# Fitting a minibinder to tubulin-folding cofactor A

How can a protein grip a surface that water already solvates well? This helical site on tubulin-folding cofactor A from flowering plants (Mesangiospermae) mixes many charged side chains with a few nonpolar ones, and a binder must repay the cost of displacing their water. All structures and binding effects here are computed estimates that await experimental testing.

Target sequence: MATIRNLKIKTSTCKRIVKELHSYEKEVEREAAKTADMKDKGADPYDLKQQENVLGESRMMIPDCHKRLESALADLKSTLAELEETDEKEGPEIEDAKKTVADVEKQFPTEDA

Starting minibinder, 82 residues: SIAEYLGLPDYEFRSQRIGRRRLRFNLTDPEVLEEFLEVAEEEDFEELAAIFRDAEEARASGNLDDETINDLIARLEAALAR

Co-folded model of the target and the binder:
Amino acid sequence: MATIRNLKIKTSTCKRIVKELHSYEKEVEREAAKTADMKDKGADPYDLKQQENVLGESRMMIPDCHKRLESALADLKSTLAELEETDEKEGPEIEDAKKTVADVEKQFPTEDA
Amino acid sequence: SIAEYLGLPDYEFRSQRIGRRRLRFNLTDPEVLEEFLEVAEEEDFEELAAIFRDAEEARASGNLDDETINDLIARLEAALAR
């Protein structure tokens, strides 16, 4: 059964994944710039290889976060829908969850959204 | 599972590079760490809360070095395997 406590946790989960995604996007940007600079300056091949591995690992986090966010968002929306069929359909937690769904869908449109 | 509920890595894959990098992020980004600690405390996940408290204390003390982070990751992996 959906509860306000469940809703709060699922809302928080979505917010955290968005923060992670933005952080990884910034990291990819920094590591890509660093990699390009190392190439321009003729960095040692071993150091460049290690940097390319770092960049690749950062890039892998992006699809992982998108997958997790999609799943977390679907779960949050399902919990919201259940609560709307109860006496707990209003309140600050409900409003926060609705805002979070709207913000995520605006920033990260899905193919079904 | 507690991992799925909190959005942490699925523990069947604890040695995956992605999973360990997610745990490192959760321990080292101050905003994310603070939020995880709040949630762990609210949900009474005491083992996780203790790990996140230790991470916060180390960060505040300037002692959150790579060795400390790796030890905390190992503790998290063990807690999530239970």

Each step makes substitutions in the parent, the best binder so far. They carry forward only when the variant becomes the new parent.

## Step 1: Arg22 to Phe

If you try Arg22 to Phe in the binder, what outcome do you anticipate?

Prediction: A decline. Arg22, in helix 2, lies against target Arg68 despite their like charges. Phenylalanine removes that repulsion, yet the variant has no reliable modelled placement, so contacts cannot explain the loss.

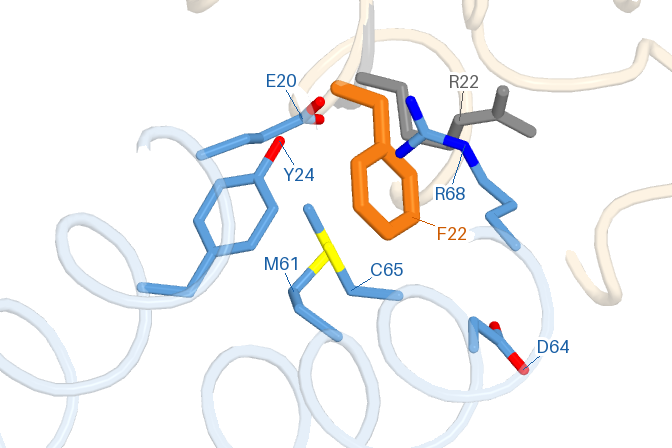
Arg22 to Phe near target Tyr24, Met61 and Arg68, with the old side chain gray, the new one orange and target residues blue. Dashes in these pictures mark polar contacts in a single prediction; some don't hold up in repeat predictions, and the text doesn't count them.

## Step 2: Glu35 to Asp and Phe36 to Trp

Is pairing Glu35 to Asp with Phe36 to Trp expected to sacrifice binding strength?

Prediction: Yes, strength is sacrificed. On the parent's helix 3, Glu35 hydrogen-bonds to target Ser12 and Phe36 rests against target Arg16. Aspartate may fall short, or tryptophan may crowd its neighbors, but the new arrangement is uncertain.

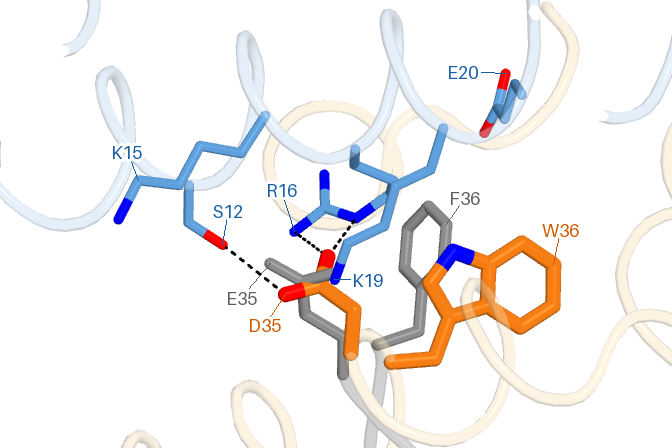
Glu35 to Asp and Phe36 to Trp beside target Ser12 and Arg16.

## Step 3: Glu35 to Ala and Glu42 to Asn

What is your verdict on Glu35 to Ala with Glu42 to Asn: help, hindrance or neither?

Prediction: A major hindrance. Alanine cannot keep the hydrogen bond to target Ser12, and neutral asparagine cannot reproduce Glu42's salt bridge to target Lys8. Either loss could matter, though no dependable structure emerges to confirm it.

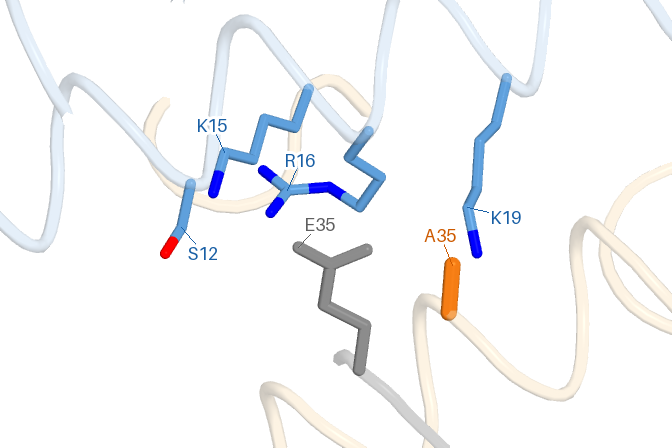
Glu35 to Ala with target Ser12, Lys15 and Arg16.

## Step 4: Ile18 to Phe and Arg22 to Leu

Would Ile18 to Phe with Arg22 to Leu make the design bind differently from the parent?

Prediction: No, essentially no differently. Ile18, in helix 2, touches target Met60, Met61 and Asp64; phenylalanine keeps only Met60. Leu22 trades target Arg68 for Tyr24 and Met61, while binder Pro9 and Phe13 reach target Arg68 and Asp64, respectively. Gains and losses appear to balance.

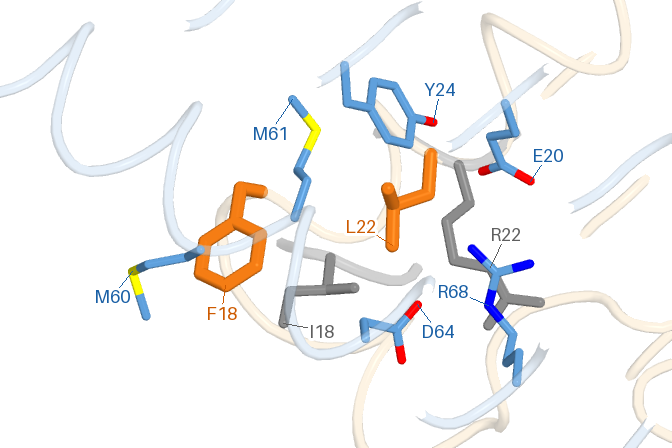
Ile18 to Phe and Arg22 to Leu among target Tyr24, Met60, Met61 and Arg68.

## Step 5: Arg22 to Leu

What do you anticipate from Arg22 to Leu alone?

Prediction: A decline. With leucine replacing the arginine that meets target Arg68, the binder's position becomes uncertain. The comparison with step 4 suggests that Phe18 compensates for Leu22 there.

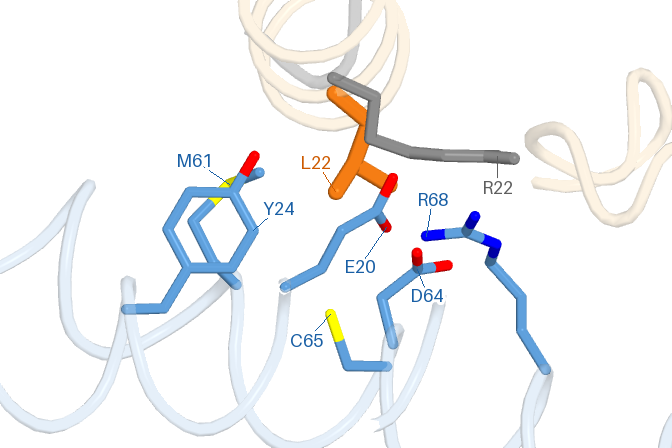
Arg22 to Leu near target Tyr24, Met61 and Arg68.

## Step 6: Phe25 to Asn

Does Phe25 to Asn sacrifice predicted binding strength?

Prediction: Yes, it does. From helix 2, the Phe25 ring spans target Lys19, Glu20 and Ser23. Small, polar asparagine probably cannot cover that patch, although its own contacts remain unresolved.

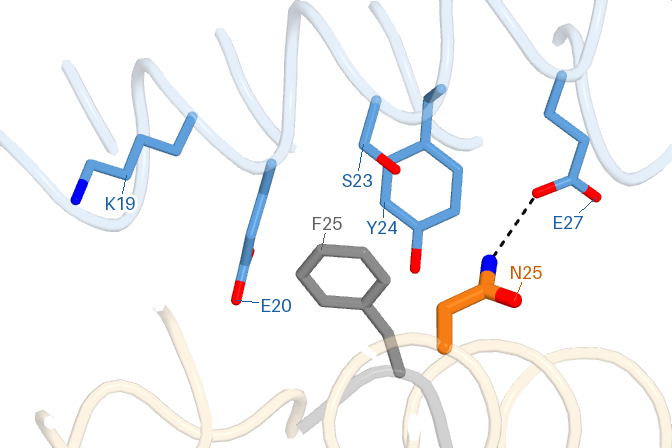
Phe25 to Asn with target Lys19, Glu20 and Ser23.

## Step 7: Glu31 to Arg

Is Glu31 to Arg a help, a hindrance or neither?

Prediction: A hindrance. Glu31, in helix 3, only grazes target Lys19. Reversing its charge plausibly introduces repulsion, but the modelled complex is too uncertain to show this.

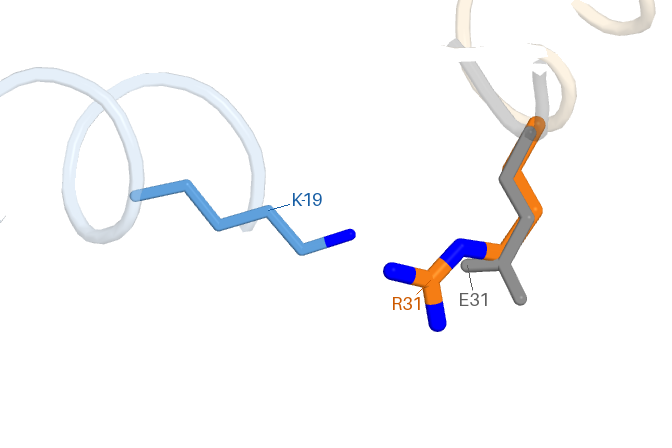
Glu31 to Arg near target Lys19, with the old binder laid onto the new pose.

## Step 8: Arg22 to Lys and Val39 to Thr

Would Arg22 to Lys with Val39 to Thr change how the design binds?

Prediction: Yes, it binds much more weakly, with no trustworthy placement. Lysine keeps the charge but lacks arginine's flat end group, which may suit target Arg68. Threonine adds polarity in helix 3, where Val39 brushes nonpolar target Ile9. Either could be responsible.

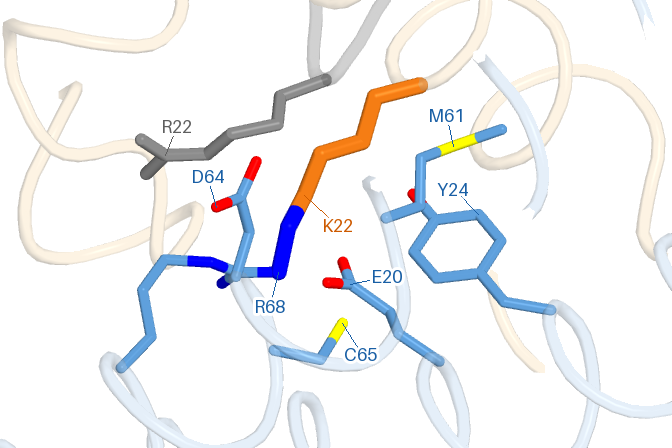
Arg22 to Lys near target Asp64 and Arg68.

## Step 9: Phe25 to Tyr and Asn26 to Ser

If you try Phe25 to Tyr with Asn26 to Ser, what should follow?

Prediction: A decline. Binder Asn26 has no consistent target partner, whereas tyrosine adds a hydroxyl to the ring covering target Lys19, Glu20 and Ser23. That group may fit poorly, but the geometry is unsettled and neither substitution is isolated.

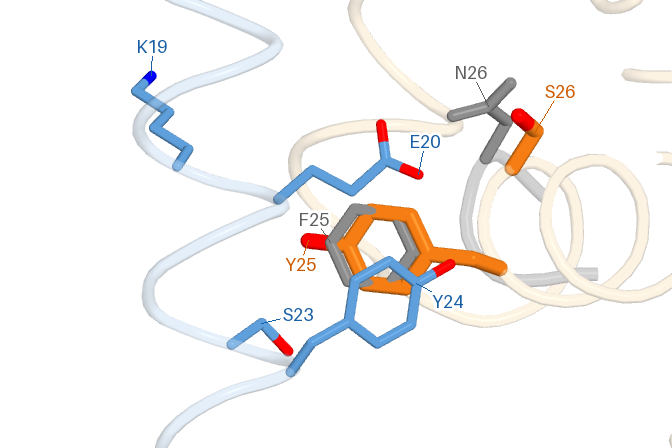
Phe25 to Tyr and Asn26 to Ser beside target Lys19, Glu20 and Ser23.

## Step 10: Arg17 to Pro

Is Arg17 to Pro expected to cost binding strength?

Prediction: Yes, strength falls. Arg17 forms a salt bridge with target Glu57 and leans on target Met60. Proline removes the charge and may distort helix 2, though no reliable complex is available to check.

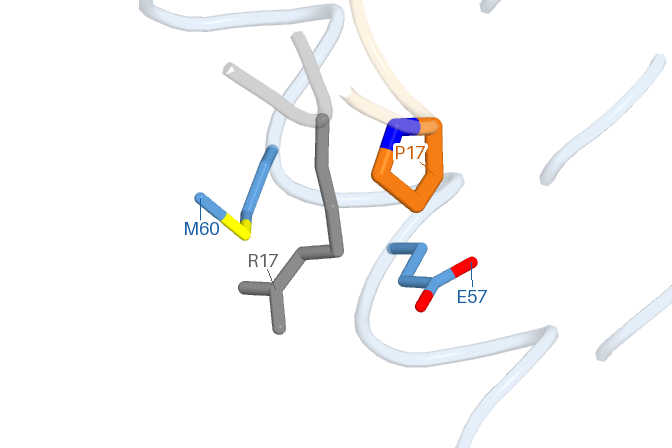
Arg17 to Pro with target Glu57 and Met60.

## Step 11: Phe36 to Leu

How do you judge Phe36 to Leu: help, hindrance or neither?

Prediction: Neither, really. Leucine still rests against target Arg16, so an aromatic ring seems unnecessary. Elsewhere, binder Arg22 gains contact with target Tyr24 while binder Ile18 loses target Asp64. The parent stays unchanged.

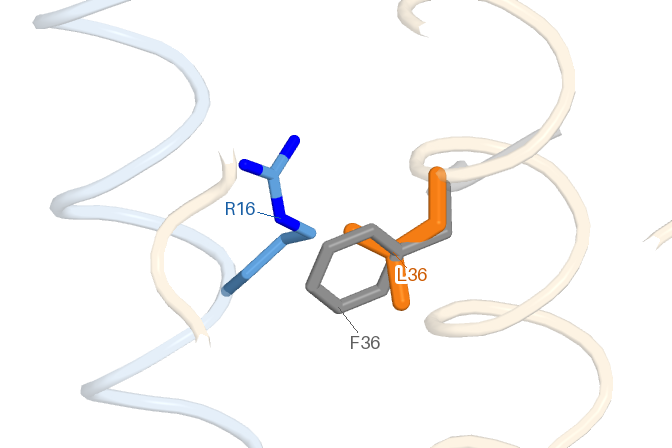
Phe36 to Leu beside target Arg16.

## Step 12: Tyr5 to Ile and Arg17 to His

Would Tyr5 to Ile with Arg17 to His leave binding any different?

Prediction: Yes, weaker. Isoleucine replaces the helix 1 ring that touches target Ile9, and short, mostly neutral histidine is unlikely to preserve the salt bridge to target Glu57. Both are plausible causes, and the variant's placement is doubtful.

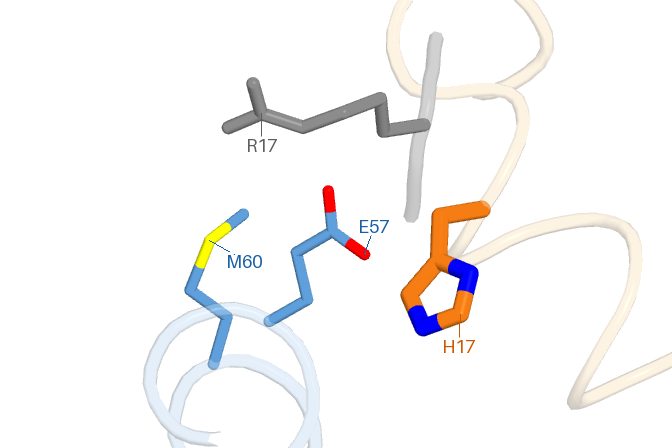
Arg17 to His with target Glu57 and Met60.

## Step 13: Phe36 to Leu and Val39 to Ile

What outcome do you anticipate from Phe36 to Leu with Val39 to Ile?

Prediction: A large improvement, and this becomes the new parent. Leu36 maintains contact with target Arg16, while Ile39 settles against target Ile9, which valine scarcely reaches. The gain comes despite binder Arg21 losing its salt bridge to target Glu57.

Because Leu36 alone changes little, isoleucine's extra carbon probably supplies the benefit by filling a nonpolar gap. It may still depend on having leucine nearby.

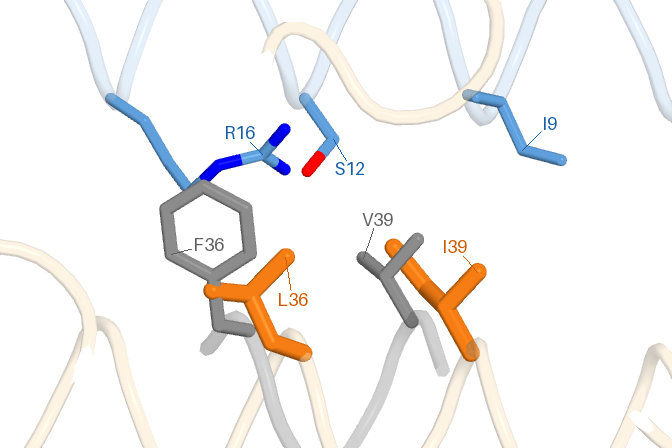
Phe36 to Leu and Val39 to Ile with target Ile9, Ser12 and Arg16.

## Step 14: Glu31 to Leu and Glu43 to His

Does Glu31 to Leu with Glu43 to His sacrifice predicted strength?

Prediction: Yes, a great deal. In this parent, helix 3's Glu31 and Glu43 form salt bridges with target Lys19 and Arg5, respectively. Both bridges disappear, although His43 still touches target Arg5 and Ile9. Lost charge pairing apparently outweighs a new hydrogen bond from binder Tyr5 to target Asn6.

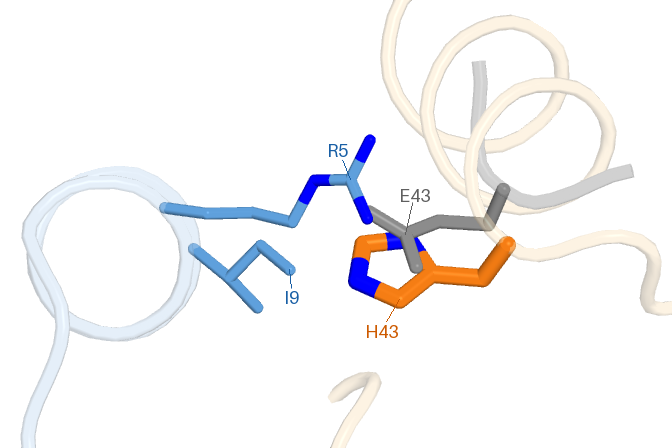
Glu43 to His beside target Arg5 and Ile9.

## Step 15: Leu36 to Tyr

What is your verdict on Leu36 to Tyr: help, hindrance or neither?

Prediction: A major hindrance. Tyrosine retains contact with target Arg16 and even adds a hydrogen bond to it, so the contacts do not explain the result. An extra hydrogen bond does not guarantee a better design.

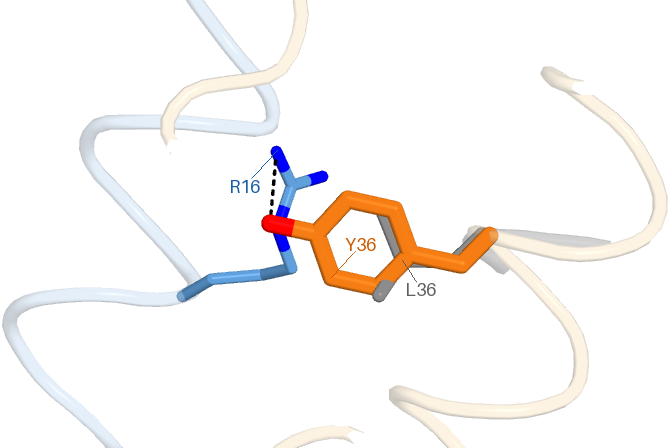
Leu36 to Tyr beside target Arg16.

## Step 16: Ile18 to Gly

Would Ile18 to Gly make the design bind differently from the parent?

Prediction: Yes, far more weakly. Ile18 sits against target Met61 and Asp64, whereas glycine hardly reaches Met61. Removing the side chain likely leaves a gap and may also loosen helix 2.

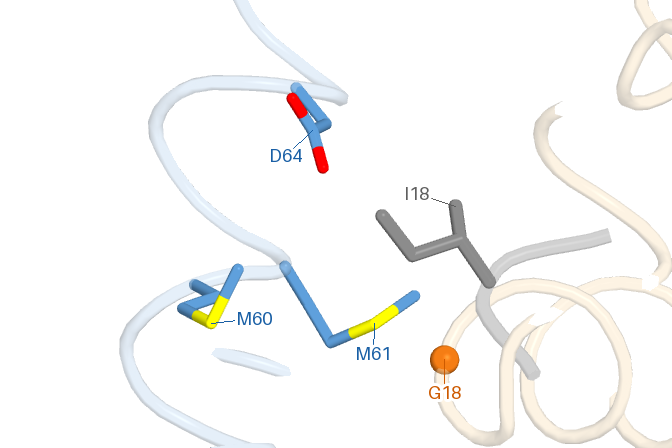
Ile18 to Gly with target Met60, Met61 and Asp64.

## Step 17: Phe25 to Ser

If you try Phe25 to Ser, what do you expect?

Prediction: A decline. Serine hydrogen-bonds to target Tyr24 but gives up the ring's contacts with target Lys19, Glu20 and Ser23. Binder Asp29 also loses its packing against that lysine, while binder Tyr5 gains contacts elsewhere. As with asparagine, a small polar group seems a poor replacement for broad coverage.

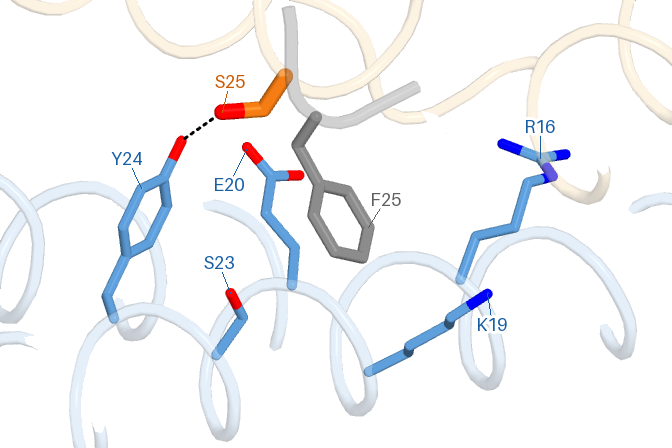
Phe25 to Ser among target Lys19, Glu20, Ser23 and Tyr24.

## Step 18: Gly7 to Pro and Arg22 to Phe

Is Gly7 to Pro with Arg22 to Phe expected to sacrifice strength?

Prediction: Yes, severely. Pro7, in a loop, presses on target Thr13, which glycine only skims, and Phe22 touches target Glu20 as well as Arg68. However, binder Leu6 loses its backbone hydrogen bond to target Arg16, and binder Ile18 loses target Asp64. Proline may constrain the loop, but Phe22 is unfavorable alone in step 1 and may share the blame.

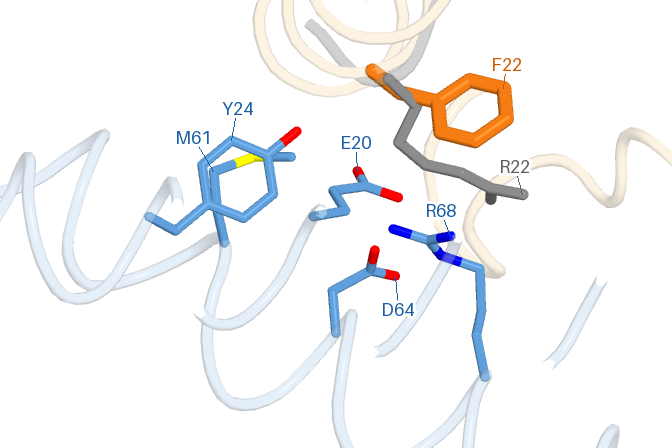
Arg22 to Phe near target Glu20 and Arg68.

## Step 19: Leu37 to Gly

Is Leu37 to Gly a help, a hindrance or neither?

Prediction: A help, giving a new parent. Neither residue at this helix 3 position consistently touches the target, so contacts offer no explanation. Glycine usually destabilizes helices, though here it might let the binder adjust its shape.

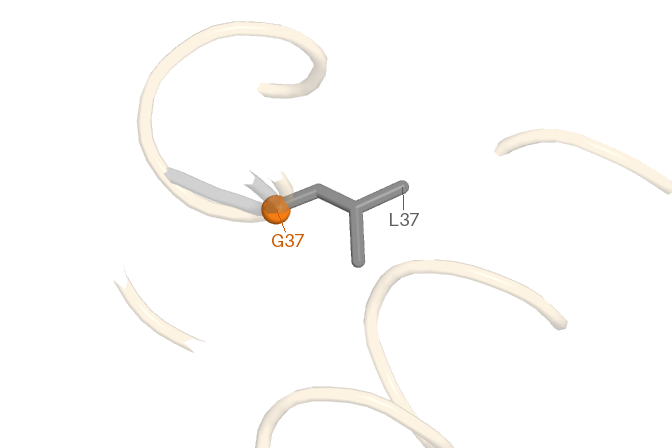
Leu37 to Gly, with no target residue close enough to draw.

## The resulting design: Phe36 to Leu, Leu37 to Gly and Val39 to Ile

The best design carries these three substitutions. Its predicted binding is far better than the starting design's, and its interface is modelled with confidence.

Final sequence: SIAEYLGLPDYEFRSQRIGRRRLRFNLTDPEVLEELGEIAEEEDFEELAAIFRDAEEARASGNLDDETINDLIARLEAALAR

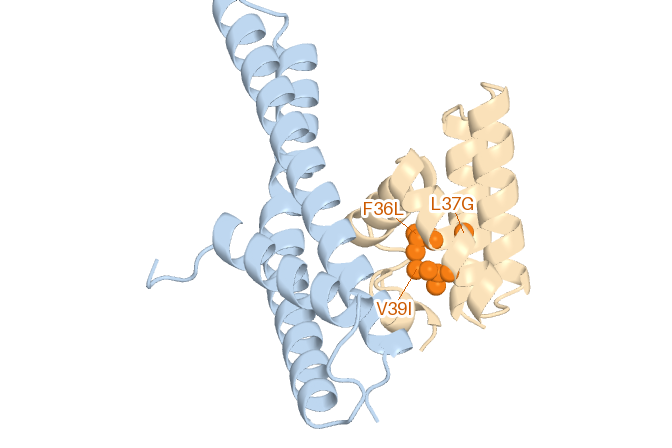
The final complex, with the target pale blue, the binder pale orange and substituted positions 36, 37 and 39 as orange spheres.

What does this target want? The predictions favor close nonpolar packing bordered by complementary charges. On binder helix 3, that means isoleucine at 39 against target Ile9 and leucine at 36 against target Arg16. Glutamates surround them: 31 pairs with target Lys19, 35 with target Ser12 and Arg16, and 42 and 43 with target Arg5.

On helix 2, they favor a substantial nonpolar side chain at 18 near target Met61, phenylalanine at 25, and arginines at 17 and 21 facing target Glu57 and Glu27. Binder Arg22 is worth keeping despite its positive neighbor. Helix 1 contributes Tyr5 against target Ile9 and the Leu6 backbone bond to target Arg16.

The predictions argue against stripping the side chain from binder position 18, small polar residues at 25, tyrosine at 36, proline at 17, and removing or reversing the negative charges that helix 3 presents to the target.